A lone tryptophan stood out at this site on the divalent-cation tolerance protein CutA from an unclassified Polynucleobacter. It sat on a strand, in a surface that mixed aromatic rings, nonpolar helical residues and many glutamates. The binder was an antibody Fv, and every structure and binding effect described here was computed rather than measured.

Target: MSKICLLITTFPSAEEAQVFGKLVVGNHLAACIQIQAPCTSIYQWEGVLETTQEYPVHIKTASSNKEALKKFIREHHSYEVPEIVCIDVDDVDTTYAEWVVNQTNKENKK

Starting antibody: VH: QVQLQESGPGLVKPSETLSLTCTVSGGRITPPYATWIRQPPGKGLEWIGYIFLTELERYNPSLKSRVTISVDTSKSQFSLKLSSVTAADTAVYYCATFRYAAHDASGAFFVWGHGTTVTVSS VL: DIQMTQSPSSVSASVGDRVTITCRASQGISKYLAWYQQKPGKAPKLLIYAASRLESGVPSRFSGSGSGTDFTLTISSLQPEDFATYYCQQGYSSSLTFGQGTKVEIK

A model of the two together, with the target as the first chain:
């Protein structure tokens, strides 16, 4: 149904997010990675309330690449248990969606 | 489980370059933070540096001018080069995997190699 | 660079003793501290990360506490296999540093 999805993760620094993003785009796992302004994360971890700063990362990719991208994140991420949240895109401009799919098709880029 | 093994010459002449390789097994990729640490005889641990993935390098400021860490993902290896060595560079050299715990910046070296002794002598 | 200072440099203790090792950072490092055990001729082994979290397989007699600049490793009842050198390590800055070590010896 959806042609593309939005994947959200976070990194401890902008520099690490950039290095990760270059690999993701360079390997045709996504069309675009957008590194956000830093955010404050508040959560409990093993009974302790934590407050930390992180850099949210928004990744646009073809829905057919979703599982490959999730695997790449699990394998290459700074965190042992990273945030990996996928949102299926319900409504998207057709030309934009086609660009995203084309950028993630390895056969067209080889 | 991920295992690390250092390899390279145990004896290096002064002014030459120390070159070591860490081979990663029990996993399919090199660790995100490919790290080298050393320990001079009878002394404490000294972090040399790491490389994040293949691009972001961080080095101990006291060694930065002489050290390069590189990754060969196709061979599941990463390496250390330390140039212009002296007797002060005699140590046990360890490779290690560094990572952060989930959702906090509390990183640690979870897996260590066995260590390899490098002696700098004429 | 953030200096990590351990105290004491050595401790003489008997099996069953409670052993406490401290680590002080030269500036605040939040909870970004790890503890390692090293036996002669062996690589260091991670005991505790995030100041207080035990690594898998580490006996519960080991505990860590602290935040900011002052941190403590405690062995509640020393066992024969616990005679070793212990290192703290900060992971707060981009230049990682270790404490100088604390040797726990048989009395």
């Amino acid at each position: 149904m959806s042609k593309i999805c939005l994947l959200i993760t976070t990194f401890p620094s902008a520099e690490e997010a950039q290095v990760f993003g270059k690999l993701v785009v360079g390997n045709h796992l996504a069309a675009c990675i957008q590194i956000q302004a830093p955010c404050t994360s508040i959560y409990q971890w093993e009974g302790v309330l934590e407050t930390t700063q992180e850099y949210p990362v928004h990744i646009k990719t073809a829905s057919s690449n979703k599982e490959a991208l999730k695997k790449f994140i699990r394998e290459h991420h700074s965190y042992e248990v990273p945030e990996i949240v996928c949102i299926d895109v319900d409504d998207v401009d057709t030309t934009y969606a086609e660009w995203v799919v084309n950028q993630t098709n390895k056969e067209n880029k080889k | 489980q991920v295992q690390l093994q250092e390899s390279g010459p145990g004896l290096v002449k002064p002014s030459e370059t120390l070159s070591l390789t860490c081979t990663v097994s029990g996993g399919r990729i090199t660790p995100p933070y490919a790290t080298w640490i050393r320990q001079p005889p009878g002394k404490g641990l000294e972090w040399i540096g790491y490389i994040f993935l293949t691009e972001l390098e961080r080095y101990n400021p006291s060694l930065k001018s002489r050290v390069t860490i590189s990754v060969d993902t196709s061979k599941s290896q990463f390496s250390l080069k330390l140039s212009s060595v002296t007797a002060a560079d005699t140590a046990v050299y360890y490779c290690a995997t560094f990572r952060y715990a989930a959702h906090d910046a509390s990183g640690a070296f979870f897996v260590w190699g066995h260590g390899t002794t490098v002696t700098v002598s004429s | 660079d953030i200096q990590m200072t351990q105290s004491p440099s050595s401790v003489s203790a008997s099996v069953g003793d409670r052993v406490t090792i401290t680590c002080r950072a030269s500036q605040g490092i939040s909870k970004y501290l790890a503890w390692y055990q090293q036996k002669p001729g062996k690589a260091p082994k991670l005991l505790i990360y995030a100041a207080s979290r035990l690594e898998s397989g580490v006996p519960s007699r080991f505990s860590g506490s602290g935040s900011g600049t002052d941190f403590t490793l405690t062995i509640s009842s020393l066992q024969p296999e616990d005679f070793a050198t212990y290192y703290c390590q900060q992971g707060y800055s981009s230049s990682l540093t270790f404490g100088q070590g604390t040797k726990v010896e048989i009395k």

Residues were numbered sequentially along each chain, without an antibody numbering scheme. Each round was compared with the parent sequence, the best design up to that point.

## Round 1

Heavy-chain I29N and L53W were predicted to destabilize the complex severely. Ile29 in CDR-H1 had touched target Glu75 and His76, while Leu53 in CDR-H2 had nestled against target Val19, Phe20, Leu23 and His76. That largely nonpolar patch may have suited leucine's shape, but the mutant could not be placed reliably.

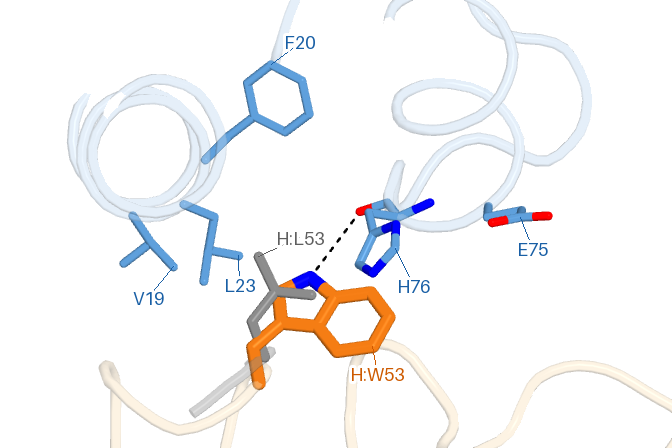
Heavy-chain L53W, old side chain gray and new orange, with target Val19, Phe20, Leu23 and His76 in blue. Dashes in these pictures mark polar contacts in a single prediction; only those that persist from model to model count as bonds in the text.

## Round 2

Light-chain K31R was predicted to stabilize the complex and was carried forward. Lys31 in CDR-L1 had formed a salt bridge with target Glu50, which arginine only grazed. Heavy-chain His103 gained contact with target Glu54, but light-chain Arg53 lost its own bridge to Glu50, and heavy-chain Asp104 lost a backbone hydrogen bond to target Tyr43. These contacts did not explain the gain.

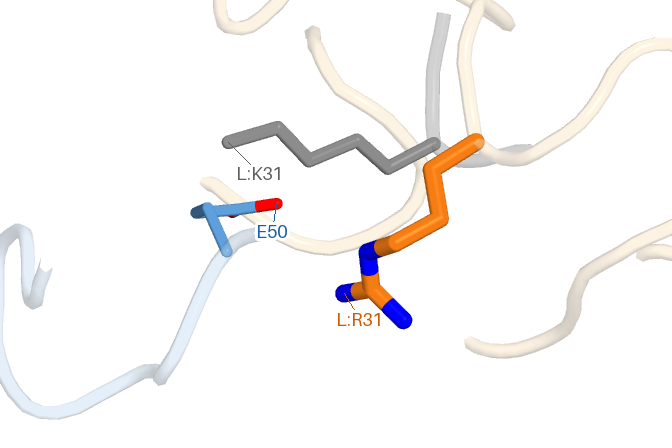
Light-chain K31R beside target Glu50.

## Round 3

Pairing heavy-chain L53I with light-chain R53W gave a large predicted destabilization. The leucine had occupied the nonpolar patch, and the CDR-L2 arginine had rested on target Trp45 and Glu46. Isoleucine branches closer to the backbone and may have fitted poorly, though no dependable model emerged to show this.

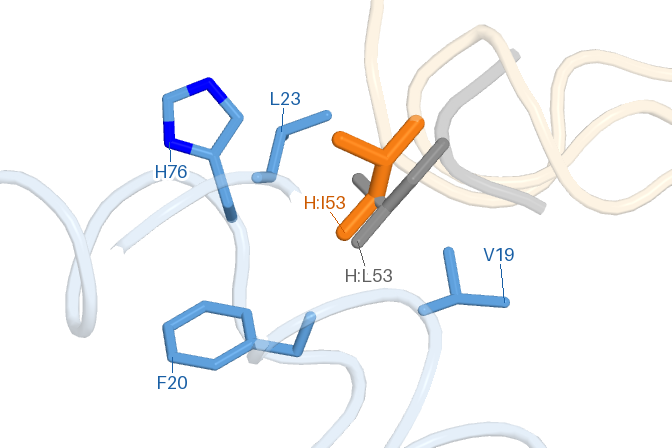
Heavy-chain L53I among target Val19, Phe20, Leu23 and His76.

## Round 4

Heavy-chain P32Y and Y100F were predicted to destabilize the complex. In CDR-H3, Phe100 preserved tyrosine's packing against target Pro12, Ser78 and Tyr79, and its backbone hydrogen bonds to Ser78 and Glu80. In CDR-H1, Tyr32 lost proline's contact with target His77, and neighboring Tyr33 let go of target Ser78. Disturbance of that loop seemed the likelier cause, despite new contacts from heavy-chain Arg28 and Thr30.

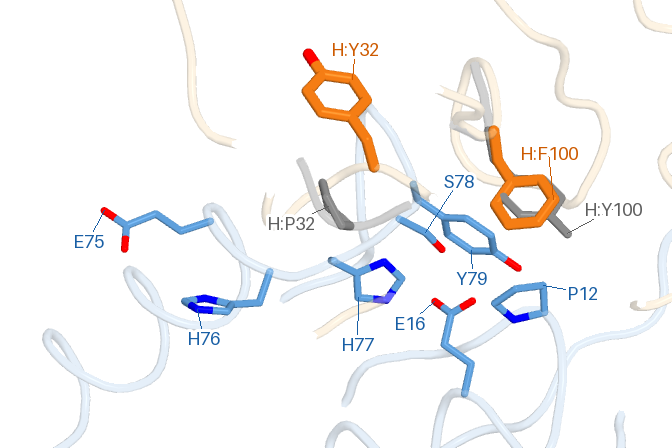
Heavy-chain P32Y and Y100F with target Pro12, His77, Ser78 and Tyr79.

## Round 5

With heavy-chain Y33R and L53I, the complex was predicted to be far less stable. Tyr33 had packed against target Glu16 and Ser78 and hydrogen-bonded to both, while Leu53 had covered the nonpolar patch. The mutant's placement was too uncertain to reveal what replaced these contacts.

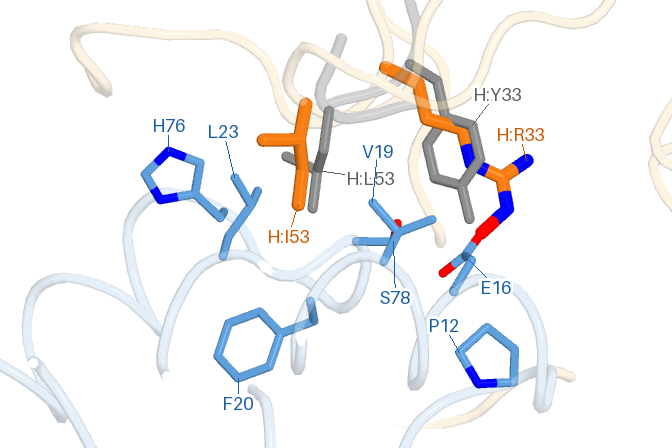
Heavy-chain Y33R and L53I with target Glu16, Val19, Phe20, Leu23 and Ser78.

## Round 6

Heavy-chain Y33K plus light-chain R53H was predicted to destabilize the complex. Lys33 formed a salt bridge with target Glu16 but gave up tyrosine's packing and its bond to target Ser78. His53 touched target Trp45 and Val48 and hydrogen-bonded to Glu50. Charge pairing may have been a poor substitute for the ring, although either mutation could have been responsible.

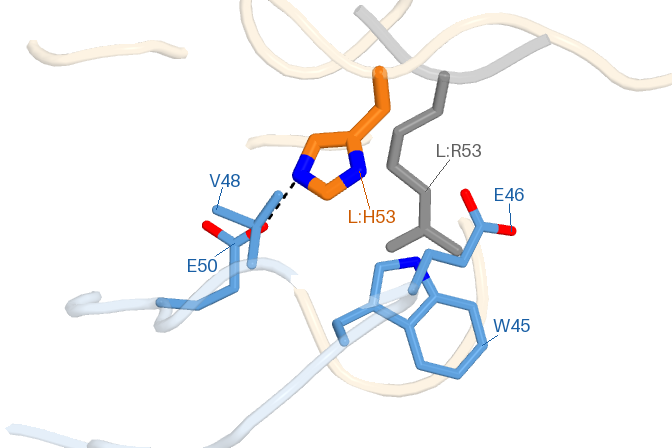
Light-chain R53H near target Trp45, Glu46, Val48 and Glu50.

## Round 7

The prediction for heavy-chain Y33R with light-chain Y49S was a destabilized complex. Arg33 traded tyrosine's contacts for a salt bridge to target Glu16, and framework position 49 had no consistent target contact before or after. Because Y33R cost less here than in round 5, L53I probably contributed to that larger loss.

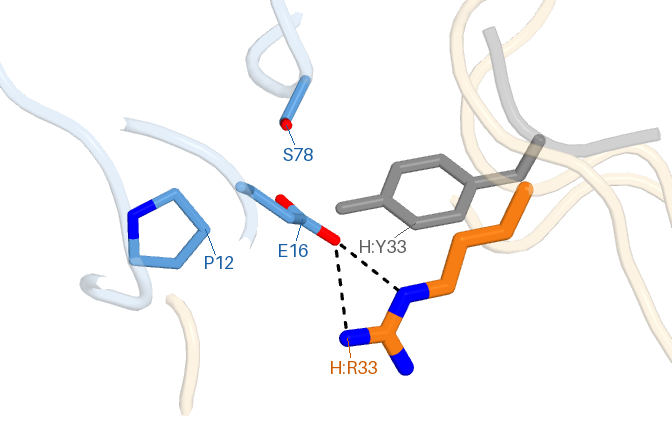
Heavy-chain Y33R with target Pro12, Glu16 and Ser78.

## Round 8

Heavy-chain L56F and R99S were predicted to destabilize the complex greatly. Leu56 had lain against target Glu15 and Glu16, and Arg99 had formed a salt bridge with target Glu80. Serine could not supply that charge, but without a trustworthy model the cause remained open.

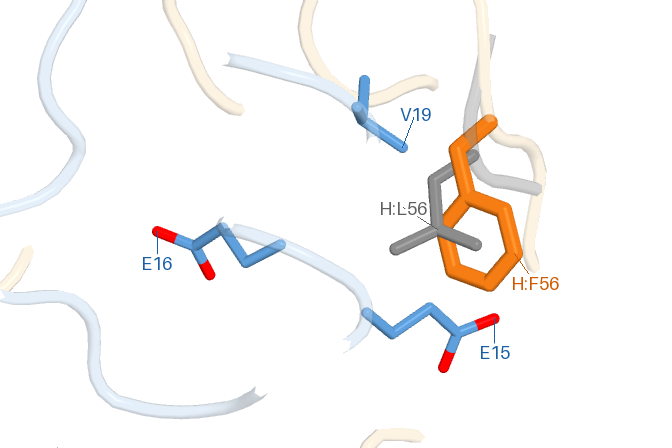
Heavy-chain L56F beside target Glu15, Glu16 and Val19.

## Round 9

On its own, heavy-chain F52Q was predicted to destabilize the complex sharply. Phe52 in CDR-H2 had pressed against the target helix at Glu16 and Val19. No convincing arrangement was found with flexible, polar glutamine, suggesting that the nonpolar ring helped seat the antibody.

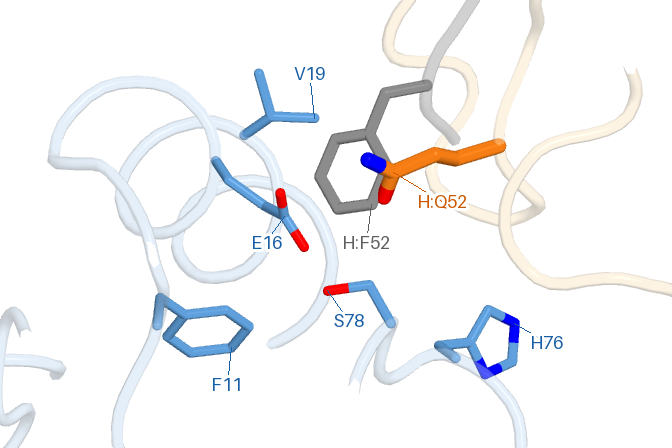
Heavy-chain F52Q with target Glu16, Val19 and Ser78.

## Round 10

Together, heavy-chain Y33N and D104Y were predicted to destabilize the complex. Asn33 scarcely reached target Glu16 and Ser78, tyrosine's former partners. Asp104 had only brushed target Tyr43, Thr52 and Tyr79, whereas Tyr104 leaned on target Pro12. Losses at position 33 may have outweighed that new contact.

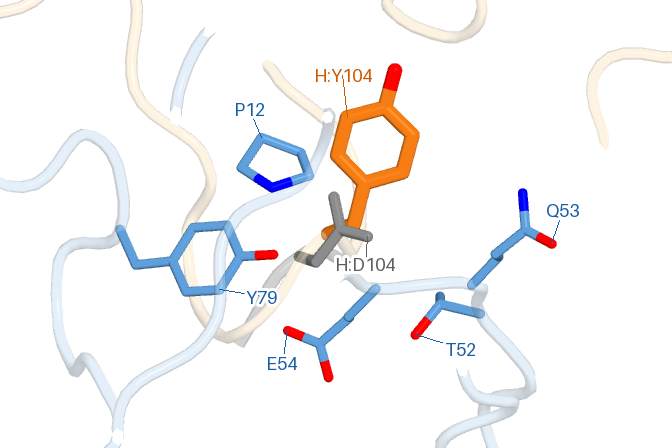
Heavy-chain D104Y near target Pro12, Thr52 and Tyr79.

## Round 11

Heavy-chain I29N and P32W lowered the predicted stability of the complex. Ile29 had touched target Glu75 and Pro32 had touched target His77, but neither replacement held a lasting contact. Heavy-chain Tyr33 also lost its hydrogen bond to target Ser78, as in round 4, hinting that the rigid proline positioned its neighbor.

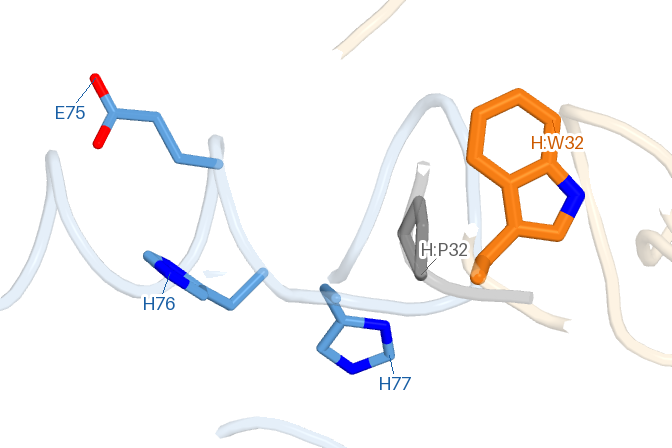
Heavy-chain P32W with target Glu75, His76 and His77.

## Round 12

Heavy-chain A102F and D104N were predicted to stabilize the complex, and both entered the parent sequence. Ala102 had reached only target Trp45, whereas phenylalanine spread across Tyr43, Trp45 and Val81. Asn104, like the aspartate, made only glancing contact. Fuller aromatic packing was a plausible reason, though removing a negative charge near an acidic surface may also have helped.

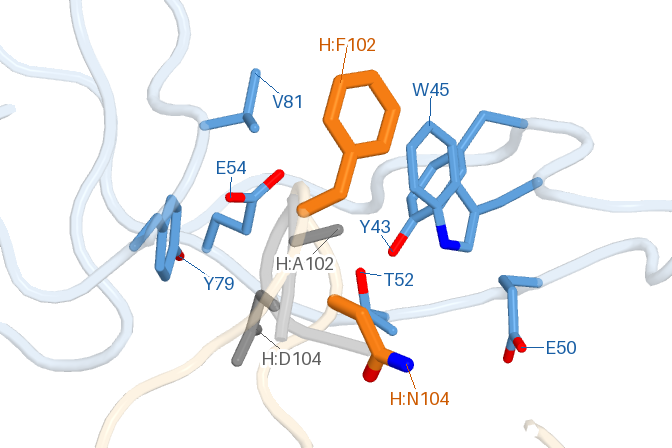
Heavy-chain A102F and D104N with target Tyr43, Trp45, Thr52, Tyr79 and Val81.

## Round 13

The single mutation heavy-chain Y33D was predicted to destabilize the complex. Aspartate kept none of tyrosine's packing or hydrogen bonds with target Glu16 and Ser78. Repulsion from Glu16 was possible, but designs with positive or neutral replacements had also fared worse, pointing to loss of the hydroxyl-bearing ring.

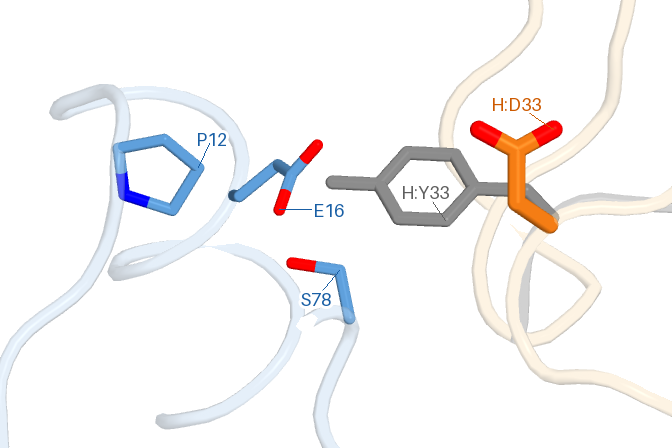
Heavy-chain Y33D beside target Pro12, Glu16 and Ser78.

## Round 14

Combining heavy-chain F52Y with light-chain R53Y was predicted to destabilize the complex. Tyr52 retained phenylalanine's contacts with target Glu16 and Val19. Tyr53 packed broadly around target Trp45 and hydrogen-bonded to Glu50, but lacked arginine's salt bridges to target Glu46 and Glu50. The contacts did not settle which mutation was costly.

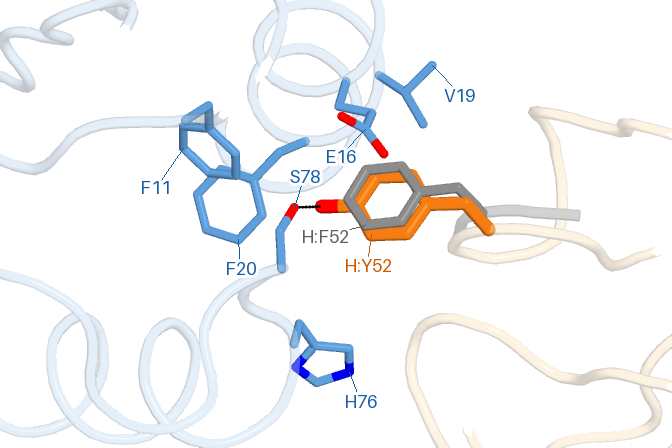
Heavy-chain F52Y with target Glu16, Val19 and Phe20.

## Round 15

Heavy-chain H103K and light-chain R53S were predicted to stabilize the complex and were both kept. His103 had packed against target Tyr43 and Glu54, hydrogen-bonding to the latter. Lysine preserved the packing and formed salt bridges with target Glu54 and Glu83. This apparently outweighed any cost from Ser53, which surrendered arginine's salt bridges and its hold on target Trp45, although neither mutation was tested alone.

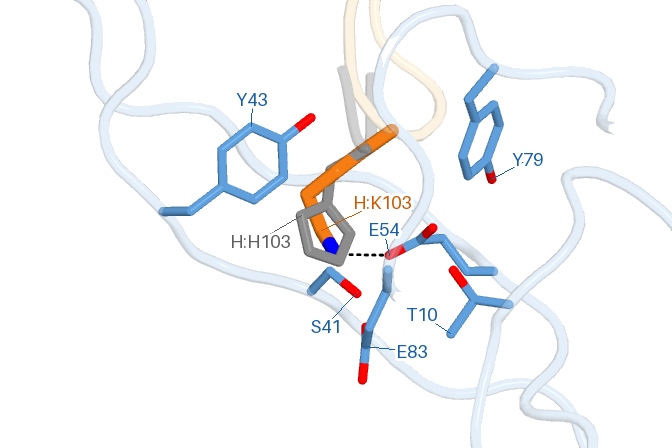
Heavy-chain H103K among target Tyr43, Glu54 and Glu83.

## Round 16

For heavy-chain L53Y and K103M, the predicted destabilization was large. Met103 touched target Tyr43 and Tyr79 but, being uncharged, lost lysine's salt bridges. Tyr53 gained a hydrogen bond to the backbone of target His76 but lost leucine's contact with target Phe20. Both the missing charge and a poorer fit may have mattered.

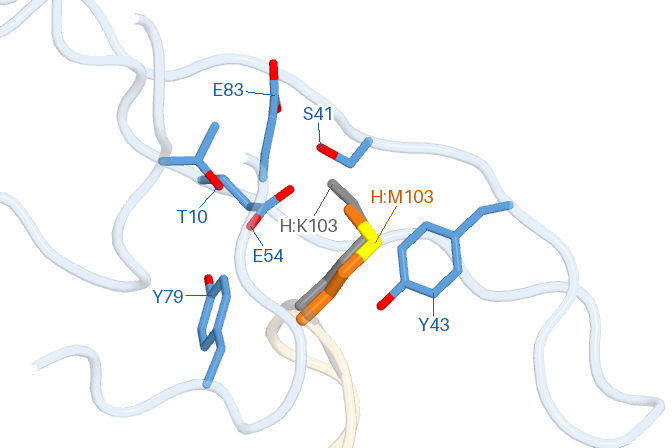
Heavy-chain K103M with target Tyr43, Glu54, Tyr79 and Glu83.

## What the predictions favored

The best design came from round 15 and carried heavy-chain A102F, H103K and D104N with light-chain K31R and R53S. It was predicted to form a far more stable complex than the starting antibody, with moderate confidence in the modelled interface.

Final antibody: VH: QVQLQESGPGLVKPSETLSLTCTVSGGRITPPYATWIRQPPGKGLEWIGYIFLTELERYNPSLKSRVTISVDTSKSQFSLKLSSVTAADTAVYYCATFRYAFKNASGAFFVWGHGTTVTVSS VL: DIQMTQSPSSVSASVGDRVTITCRASQGISRYLAWYQQKPGKAPKLLIYAASSLESGVPSRFSGSGSGTDFTLTISSLQPEDFATYYCQQGYSSSLTFGQGTKVEIK

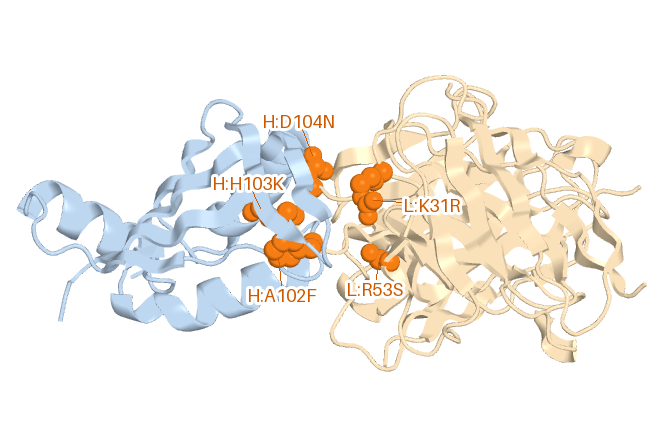
The final complex, with the target pale blue, the antibody pale orange and the mutated side chains as orange spheres.

The heavy chain carried most of the interface. In CDR-H3, the predictions favored an aromatic residue at 102 against target Tyr43, Trp45 and Val81, a long positive side chain at 103 for target Glu54 and Glu83, and neutral asparagine at 104. Heavy-chain Arg99 and Tyr100 held the target loop around Glu80, and light-chain Arg31 ultimately paired with target Glu50.

Along the target helices, the predictions favored keeping heavy-chain Pro32, Tyr33, Phe52 and Leu53: a rigid loop residue, a hydrogen-bonding ring and two nonpolar side chains. The clearest changes to avoid were glutamine at heavy-chain 52 and replacing Tyr33. Paired mutations also argued against large rings at heavy-chain 32, reshaping Leu53, and removing the positive charge at heavy-chain 99 or 103.